# Editing a minibinder against an ArsR family regulator

A proline sits at the start of a target helix, its rigid, nonpolar ring flanked by polar neighbours. It is the landmark of this site on an ArsR family DNA-binding transcriptional regulator from Bacteroidota.

Target sequence: MNPKKAEKIAKALADPNRLLILQEIKKQDDCLYCVDIMDIIDLKQPSICHHIKQLTDNDLILAEKEGRNLKYRLNDVVLNEFIDFLEGLKKEEPGARSQEPGVKNLSSGARSQNLVVSSQ

The binder has 70 residues and meets the site with its first and second helices.

Starting sequence: QSPREEREELEEFHGLFLVEMLRRMGMQAAREGDRENVREAIRELRRIARETGSPRVRRRARAVIRRLQQ

Co-folded model of the target and the binder:
């Protein structure tokens, strides 16, 4: 993910209502109906449609038609790309260098960092 | 139907769904005298009309704008 795309994703995530929408989709096991979003966020304002558009336009959520209804799921591909971008910014932990010559190592630790290794 | 036609139909359905939600919210805001949310509904409808690739979504969004401006 290049920095320009990462900027767009960061801007799309920088709103509490959009974060709540994402969390609720995850809570509902990738099945949140569009009509239910207004009740969950308790936001009856037209800005909810803007929030949905920001998430779909940046591919953070995907819409699916179900009969006459519309439902959303998270796009794990885009989420993982952004996570990987952020992981590439982190300082590598001592002893977890998978790329060093002469050190066996795990791949750099992109990883949800395994703290168990650190404490052992 | 081709995968491209399926995406276009989904985008149209999604757009029409959002326009209807905005119509309901804008009309309710108008009944309540909430001028800020009427303006926000119109702003969002204009954005949809500019960005949609569906002539049907564009026409519907514009019709709702006209109604909210009356």
């Amino acid at each position: 993910m290049n920095p320009k795309k990462a900027e767009k994703i960061a801007k799309a995530l920088a709103d509490p209502n959009r974060l709540l929408i994402l969390q609720e989709i995850k809570k509902q096991d990738d099945c949140l109906y569009c009509v239910d979003i207004m009740d969950i966020i308790d936001l009856k304002q037209p800005s909810i449609c803007h929030h949905i558009k920001q998430l779909t336009d940046n591919d953070l959520i995907l819409a699916e038609k179900e009969g006459r209804n519309l439902k959303y799921r998270l796009n794990d591909v885009v989420l993982n790309e952004f996570i990987d971008f952020l992981e590439g910014l982190k300082k590598e932990e001592p002893g977890a260098r998978s790329q060093e010559p002469g050190v066996k190592n795990l791949s750099s630790g992109a990883r949800s960092q395994n703290l168990v290794v650190s404490s052992q | 139907q081709s995968p491209r036609e399926e995406r276009e139909e989904l985008e149209e359905f999604h757009g029409l769904f959002l326009v209807e939600m905005l119509r309901r919210m804008g009309m309710q805001a108008a009944r309540e005298g909430d001028r800020e949310n009427v303006r926000e509904a119109i702003r969002e409808l204009r954005r949809i009309a500019r960005e949609t690739g569906s002539p049907r979504v564009r026409r519907r969004a514009r019709a709702v704008i006209r109604r909210l401006q009356q």

Every structure and change in binding described here comes from computation, with nothing measured in the lab. Each design is made from, and compared with, the best so far, called the incumbent.

## Leu10 to Phe

Leu10, in the binder's first helix, rests against Lys65 on a target strand. What happens with a larger, aromatic phenylalanine?

Prediction: Computed binding goes down. The ring reaches target Ala63, Glu64, Lys65 and Leu70, but binder His14 loses target Thr56, and binder Met21 loses target Met38. Accommodating it may disturb packing elsewhere.

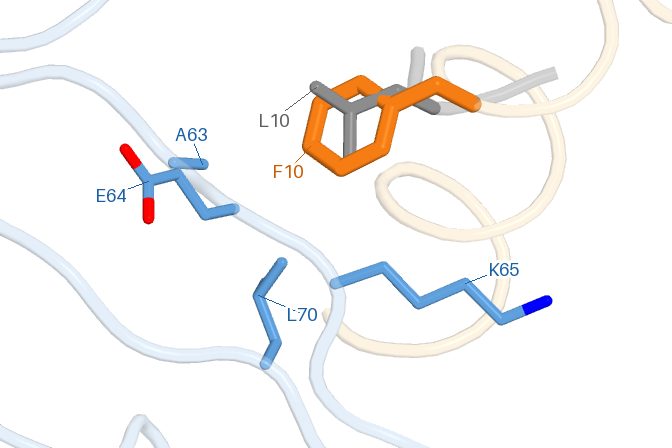
Leu10 to Phe, with the old side chain gray, the new one orange, and target Ala63, Glu64, Lys65 and Leu70 blue. Each close-up shows one of several predicted models, with close polar atoms joined by dashes; some don't hold up in repeat predictions, and the text doesn't count them.

## Ala41 to Leu

Ala41, in the binder's second helix, touches the target's landmark, Pro46. How does a bulkier leucine fare?

Prediction: This design is expected to be a weaker binder. Leucine still touches the proline, but binder Leu22 no longer does, and binder Arg47 loses its packing against target His50. The added bulk may wedge the surfaces apart.

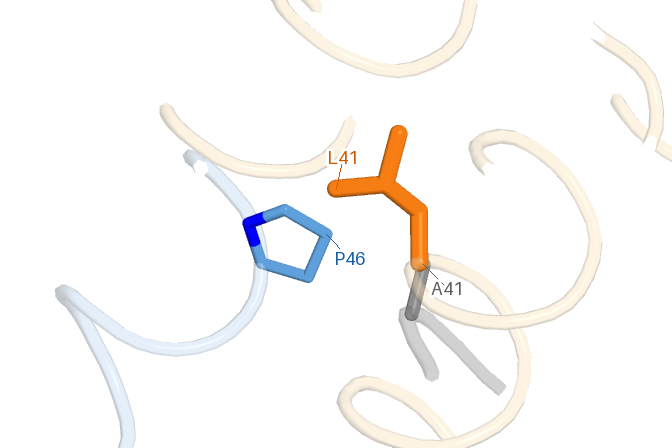
Ala41 to Leu beside target Pro46.

## Leu10 to Asn and Asn37 to Leu

Binder Leu10 touches target Lys65, while Asn37, in the second helix, touches target Pro46. What if they trade side chains?

Prediction: The pair is predicted to diminish binding. Leu37 keeps the proline contact, but Asn10 has no lasting partner. Binder Glu44 gains target Ser47, while binder Met25 loses target Ile48. Lost packing at position 10 may contribute, though the edits cannot be separated.

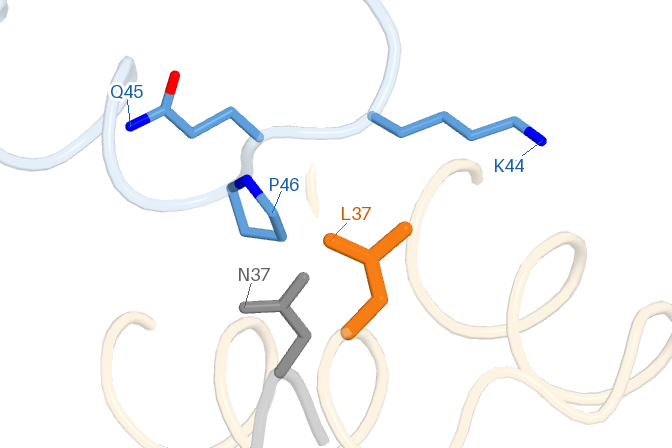
Asn37 to Leu with target Lys44, Gln45 and Pro46.

## Glu44 to Lys

Glu44, in the binder's second helix, lies against target His50. What does reversing its charge do?

Prediction: The design is far less likely to bind, by the model, and has no reliable placement on the target. A positive charge may be unwelcome beside His50, with target Lys53 a helical turn away.

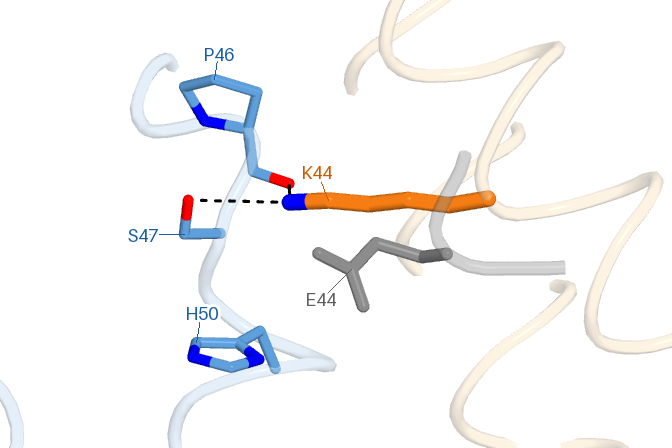
Glu44 to Lys with target Pro46, Ser47 and His50.

## Leu22 to Phe

From the binder's first helix, Leu22 meets target Pro46 and Cys49. How does an aromatic ring compare?

Prediction: Computed binding goes down sharply, and the bound arrangement becomes uncertain. Both side chains are hydrophobic, so size or shape is the likely problem.

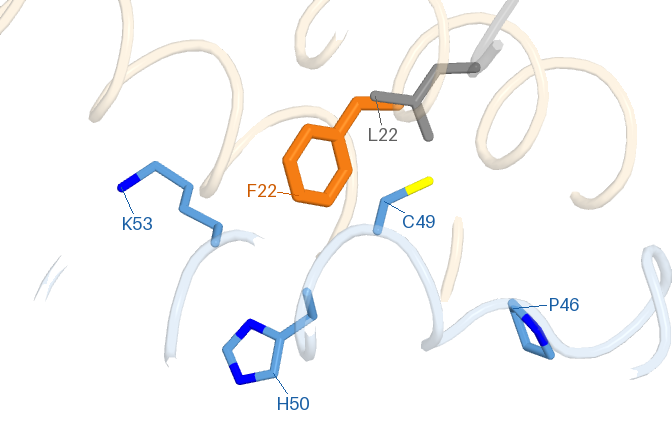
Leu22 to Phe with target Pro46, Cys49, His50 and Lys53.

## Leu18 to Tyr

One turn earlier, binder Leu18 also touches target Cys49. What follows from putting tyrosine here?

Prediction: The edit is predicted to be very harmful. No trustworthy complex emerges, perhaps because the ring and its hydroxyl cannot fit against the target helix.

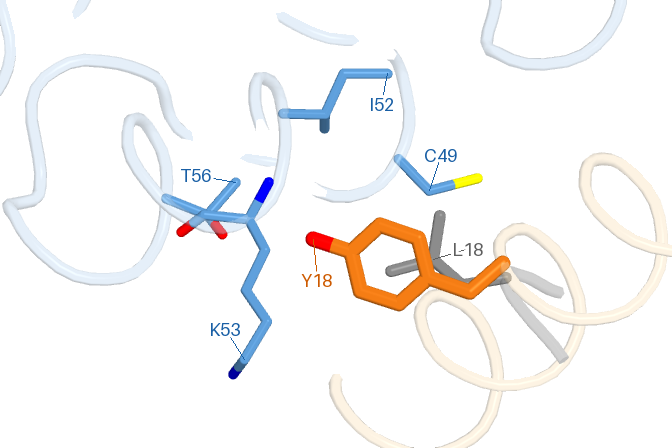
Leu18 to Tyr with target Cys49, Ile52, Lys53 and Thr56.

## Leu18 to Lys

Lysine is slender, flexible and charged. What if it replaces binder Leu18 against target Cys49?

Prediction: A much weaker binder is expected, with no dependable docking position. Burying a charge is probably costly. Together with tyrosine, this suggests a need for a modestly sized, nonpolar side chain.

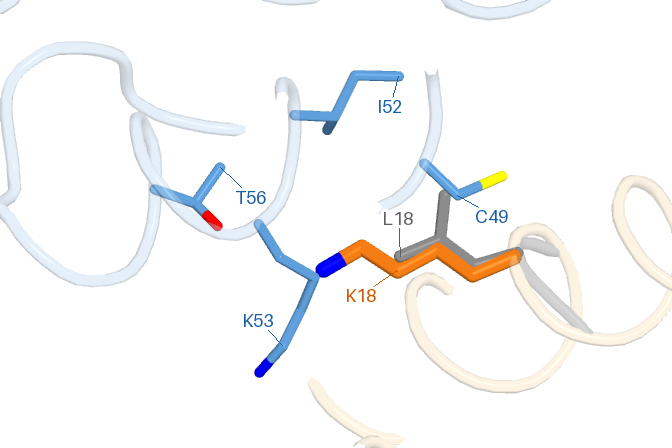
Leu18 to Lys, laid onto the incumbent's pose, with target Cys49, Ile52, Lys53 and Thr56.

## Leu10 to Gly

Binder Leu10 leans on target Lys65. What happens when glycine removes the side chain altogether?

Prediction: The edit is predicted to diminish binding. Gly10 makes no persistent contact, binder Phe17 loses target Val35, and binder Met21 loses target Cys34. Glycine's flexibility may also loosen the helix.

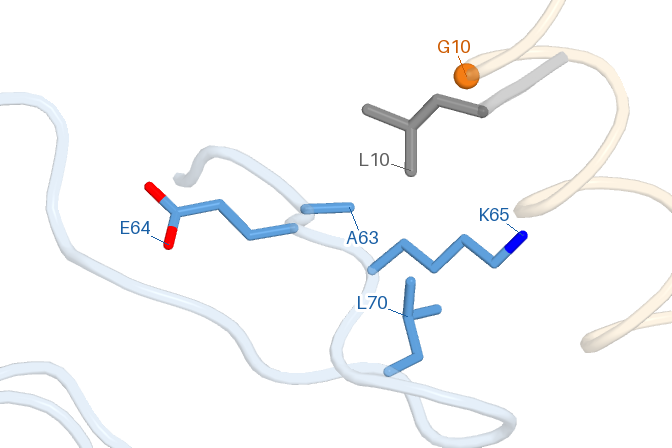
Leu10 to Gly with target Ala63, Glu64, Lys65 and Leu70.

## Leu10 to Met and Glu44 to Arg

Binder Leu10 and Glu44 touch target Lys65 and His50, respectively. How do methionine and arginine fare in their places?

Prediction: Computed binding goes down steeply, leaving the contacts unclear. The resemblance to Glu44 to Lys makes positive charge a suspect, but methionine's share is unknown.

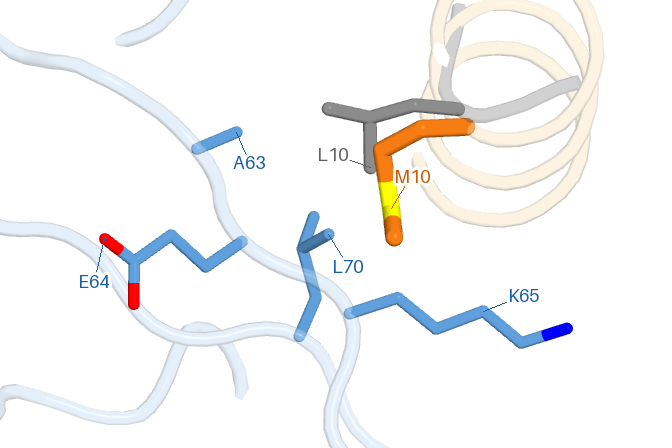
Leu10 to Met, laid onto the incumbent's pose, with target Ala63, Glu64, Lys65 and Leu70.

## Leu10 to Glu

Target Lys65, the partner of binder Leu10, is positively charged. What does a negative glutamate do opposite it?

Prediction: This design is less likely to bind, by the model. Glu10 forms neither a salt bridge nor any other stable contact. The exposed charges may be content in water, leaving leucine's packing unreplaced.

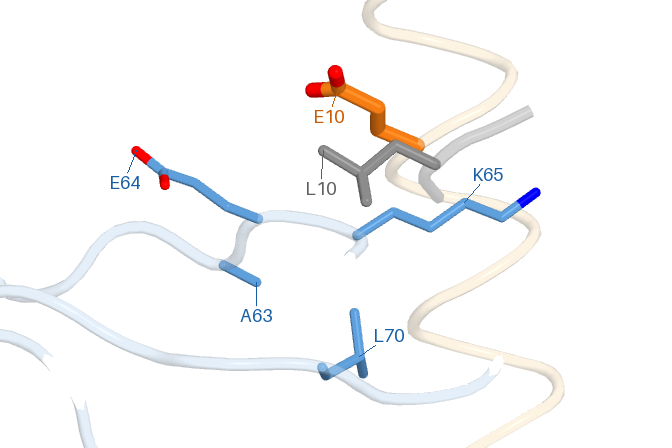
Leu10 to Glu with target Ala63, Glu64, Lys65 and Leu70.

## His14 to Gln

His14, in the binder's first helix, touches target Thr56, Leu70 and Tyr72, hydrogen bonding to the tyrosine. How does glutamine compare?

Prediction: The edit is predicted to be harmless but offers no clear gain, so the starting design remains the incumbent. Gln14 gives up Tyr72, keeps Leu70 and hydrogen bonds to Thr56. Binder Leu10 gains target Ala63, and binder Glu40 hydrogen bonds to the backbone of target Ser47. Gains and losses plausibly cancel.

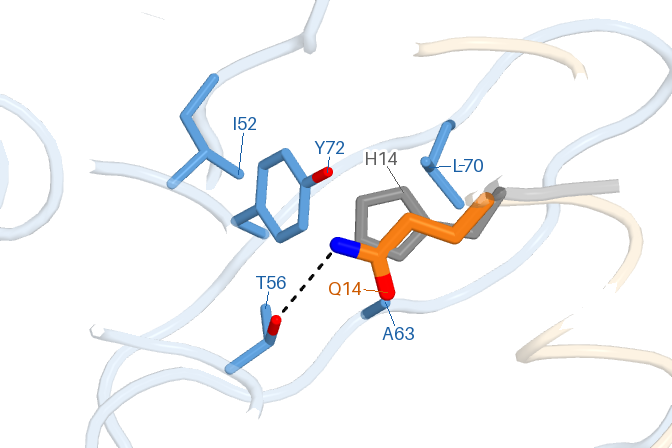
His14 to Gln with target Ile52, Thr56, Ala63, Leu70 and Tyr72.

## Met25 to Leu

Met25, in the binder's first helix, nestles against target Met38, Pro46 and Ile48. What does a shorter, branched leucine do?

Prediction: The edit is predicted to boost binding, and this design becomes the incumbent. Leu25 retains Met38 and Pro46 but lets go of Ile48. Being less flexible than methionine, it may sacrifice less freedom on binding.

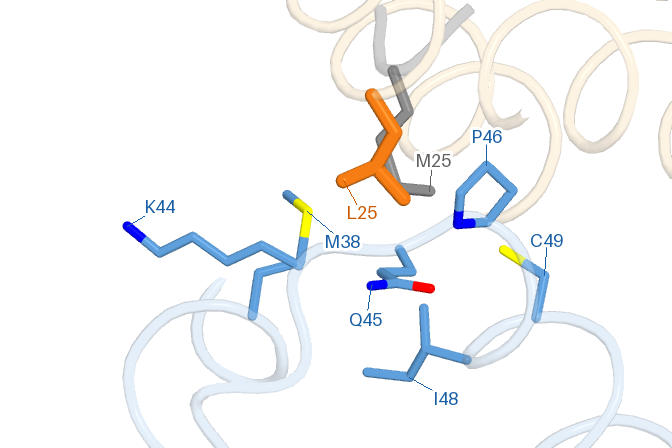
Met25 to Leu with target Met38, Lys44, Gln45, Pro46, Ile48 and Cys49.

## Arg47 to Gly

Arg47, in the binder's second helix, hydrogen bonds to target His50. What if it becomes glycine?

Prediction: Computed binding stays about level, and the edit is not kept. Gly47 has no lasting target contact, suggesting that the hydrogen bond contributes little.

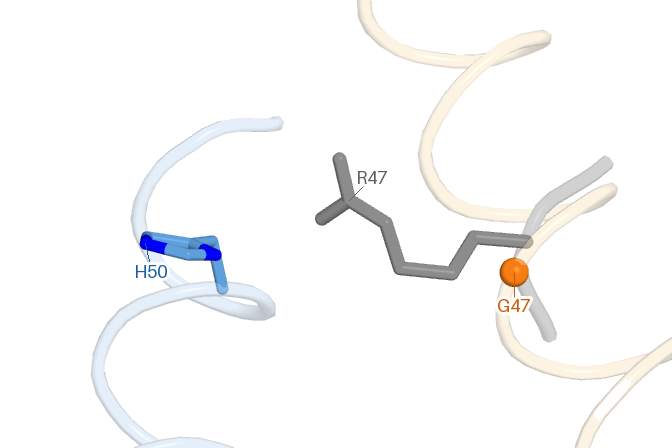
Arg47 to Gly beside target His50.

## Leu22 to Arg

Binder Leu22 sits against target Pro46 and Cys49. How does a long, charged arginine fare there?

Prediction: It is predicted to diminish binding greatly, and the binder cannot be placed with confidence. Arginine and phenylalanine are both larger than leucine, which suggests a tight space, with charge a possible extra burden.

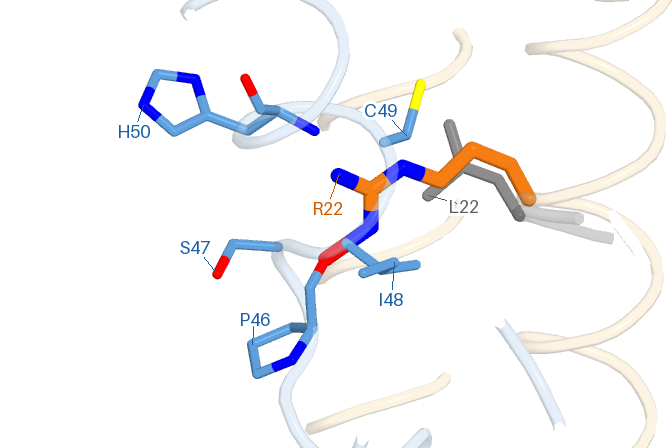
Leu22 to Arg with target Pro46, Ser47, Ile48, Cys49 and His50.

## Phe17 to Gln

In the incumbent's first helix, Phe17 touches target Cys34, Val35 and Leu70. What happens when polar glutamine replaces the ring?

Prediction: Computed binding goes up, and Gln17 joins Leu25 in the incumbent. Only the Leu70 contact remains, so the contacts do not explain the gain. Glutamine may better suit a partly exposed position.

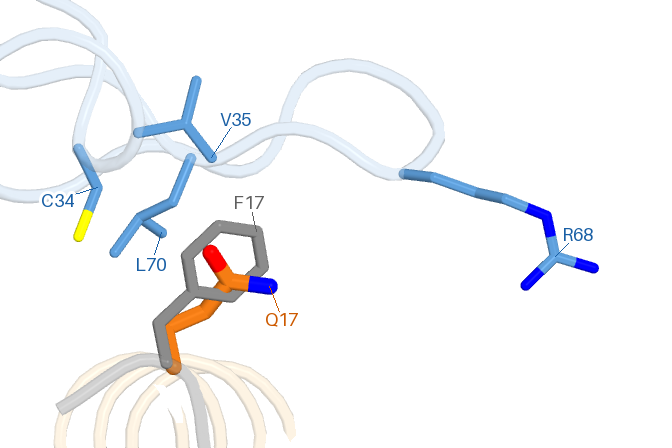
Phe17 to Gln with target Cys34, Val35, Arg68 and Leu70.

## Leu10 to Ile and Gly15 to Asn

Binder Leu10 now touches target Ala63, Glu64 and Lys65, while Gly15, in the same binder helix, has no regular partner. What do isoleucine and asparagine do together?

Prediction: This design is expected to be a stronger binder, and both edits are carried forward. Ile10 touches only Ala63, and Asn15 hydrogen bonds to target Lys53. That bond, or a steadier helix without glycine, could help, but neither edit can be credited alone.

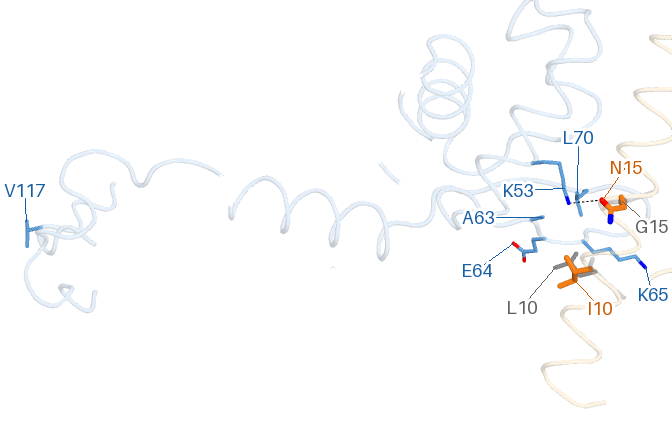
Leu10 to Ile and Gly15 to Asn with target Lys53, Ala63, Glu64, Lys65, Leu70 and Val117.

## Leu25 to Tyr

Binder Leu25 now contacts target Met38, Lys44, Gln45 and Pro46. What comes of introducing tyrosine's ring and hydroxyl?

Prediction: The edit is predicted to be very harmful, and the incumbent stands. Tyr25 keeps those partners and adds a hydrogen bond to the backbone of target Lys44. However, binder Leu18 loses target Ile52, and binder Asn37 loses target Pro46. The ring may pry neighbouring surfaces apart.

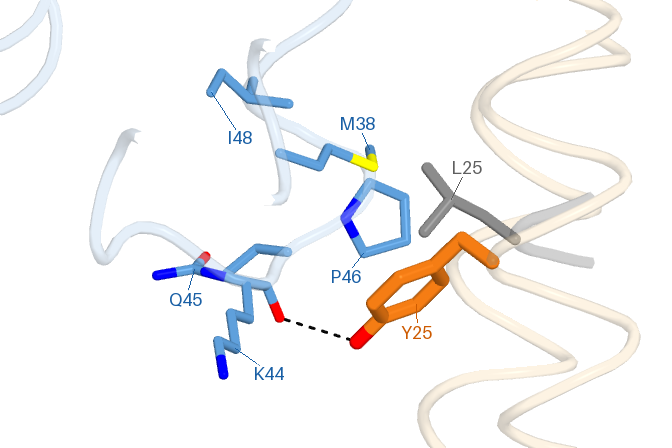
Leu25 to Tyr with target Met38, Lys44, Gln45, Pro46 and Ile48.

## The resulting design

The best design combines Leu10 to Ile, Gly15 to Asn, Phe17 to Gln and Met25 to Leu. It is expected to be a much stronger binder than the start, and its interface is modelled with confidence.

Final sequence: QSPREEREEIEEFHNLQLVEMLRRLGMQAAREGDRENVREAIRELRRIARETGSPRVRRRARAVIRRLQQ

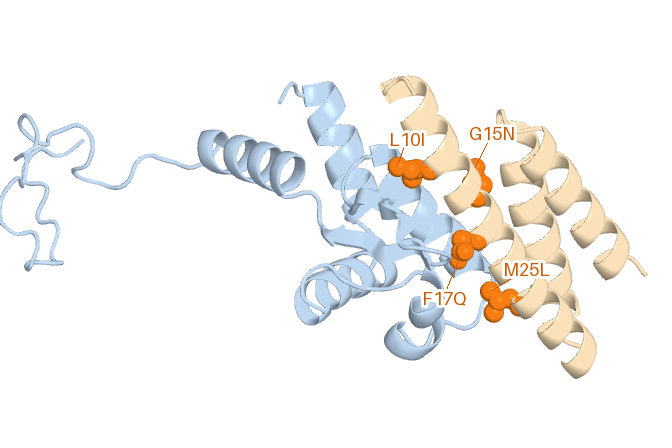
The final complex, with the target pale blue, the binder pale orange and side chains that differ from the start as orange spheres.

## What this target wants

The predictions favor a compact hydrophobic core, with binder Leu18, Met21, Leu22 and Leu25 covering the patch around target Met38, Pro46 and Cys49. From the binder's second helix, Asn37, Glu40 and a small Ala41 flank the proline, while Glu44 meets target His50.

Toward the target's strands, binder Phe13 and His14 rest on target Leu70, with glutamine tolerated at 14. The predictions also favor polar Gln17, which in the final design hydrogen bonds to the backbone of target Arg68, and aliphatic Ile10 paired with hydrogen-bonding Asn15. Binder Arg47 appears dispensable.

The binder changes they most disfavor are aromatic rings at 18, 22 or 25 and positive charges at 18, 22 or 44. Leucine at 41 and phenylalanine, glycine or glutamate at 10 carry smaller predicted costs. Across this site, a good fit appears to matter more than extra contacts.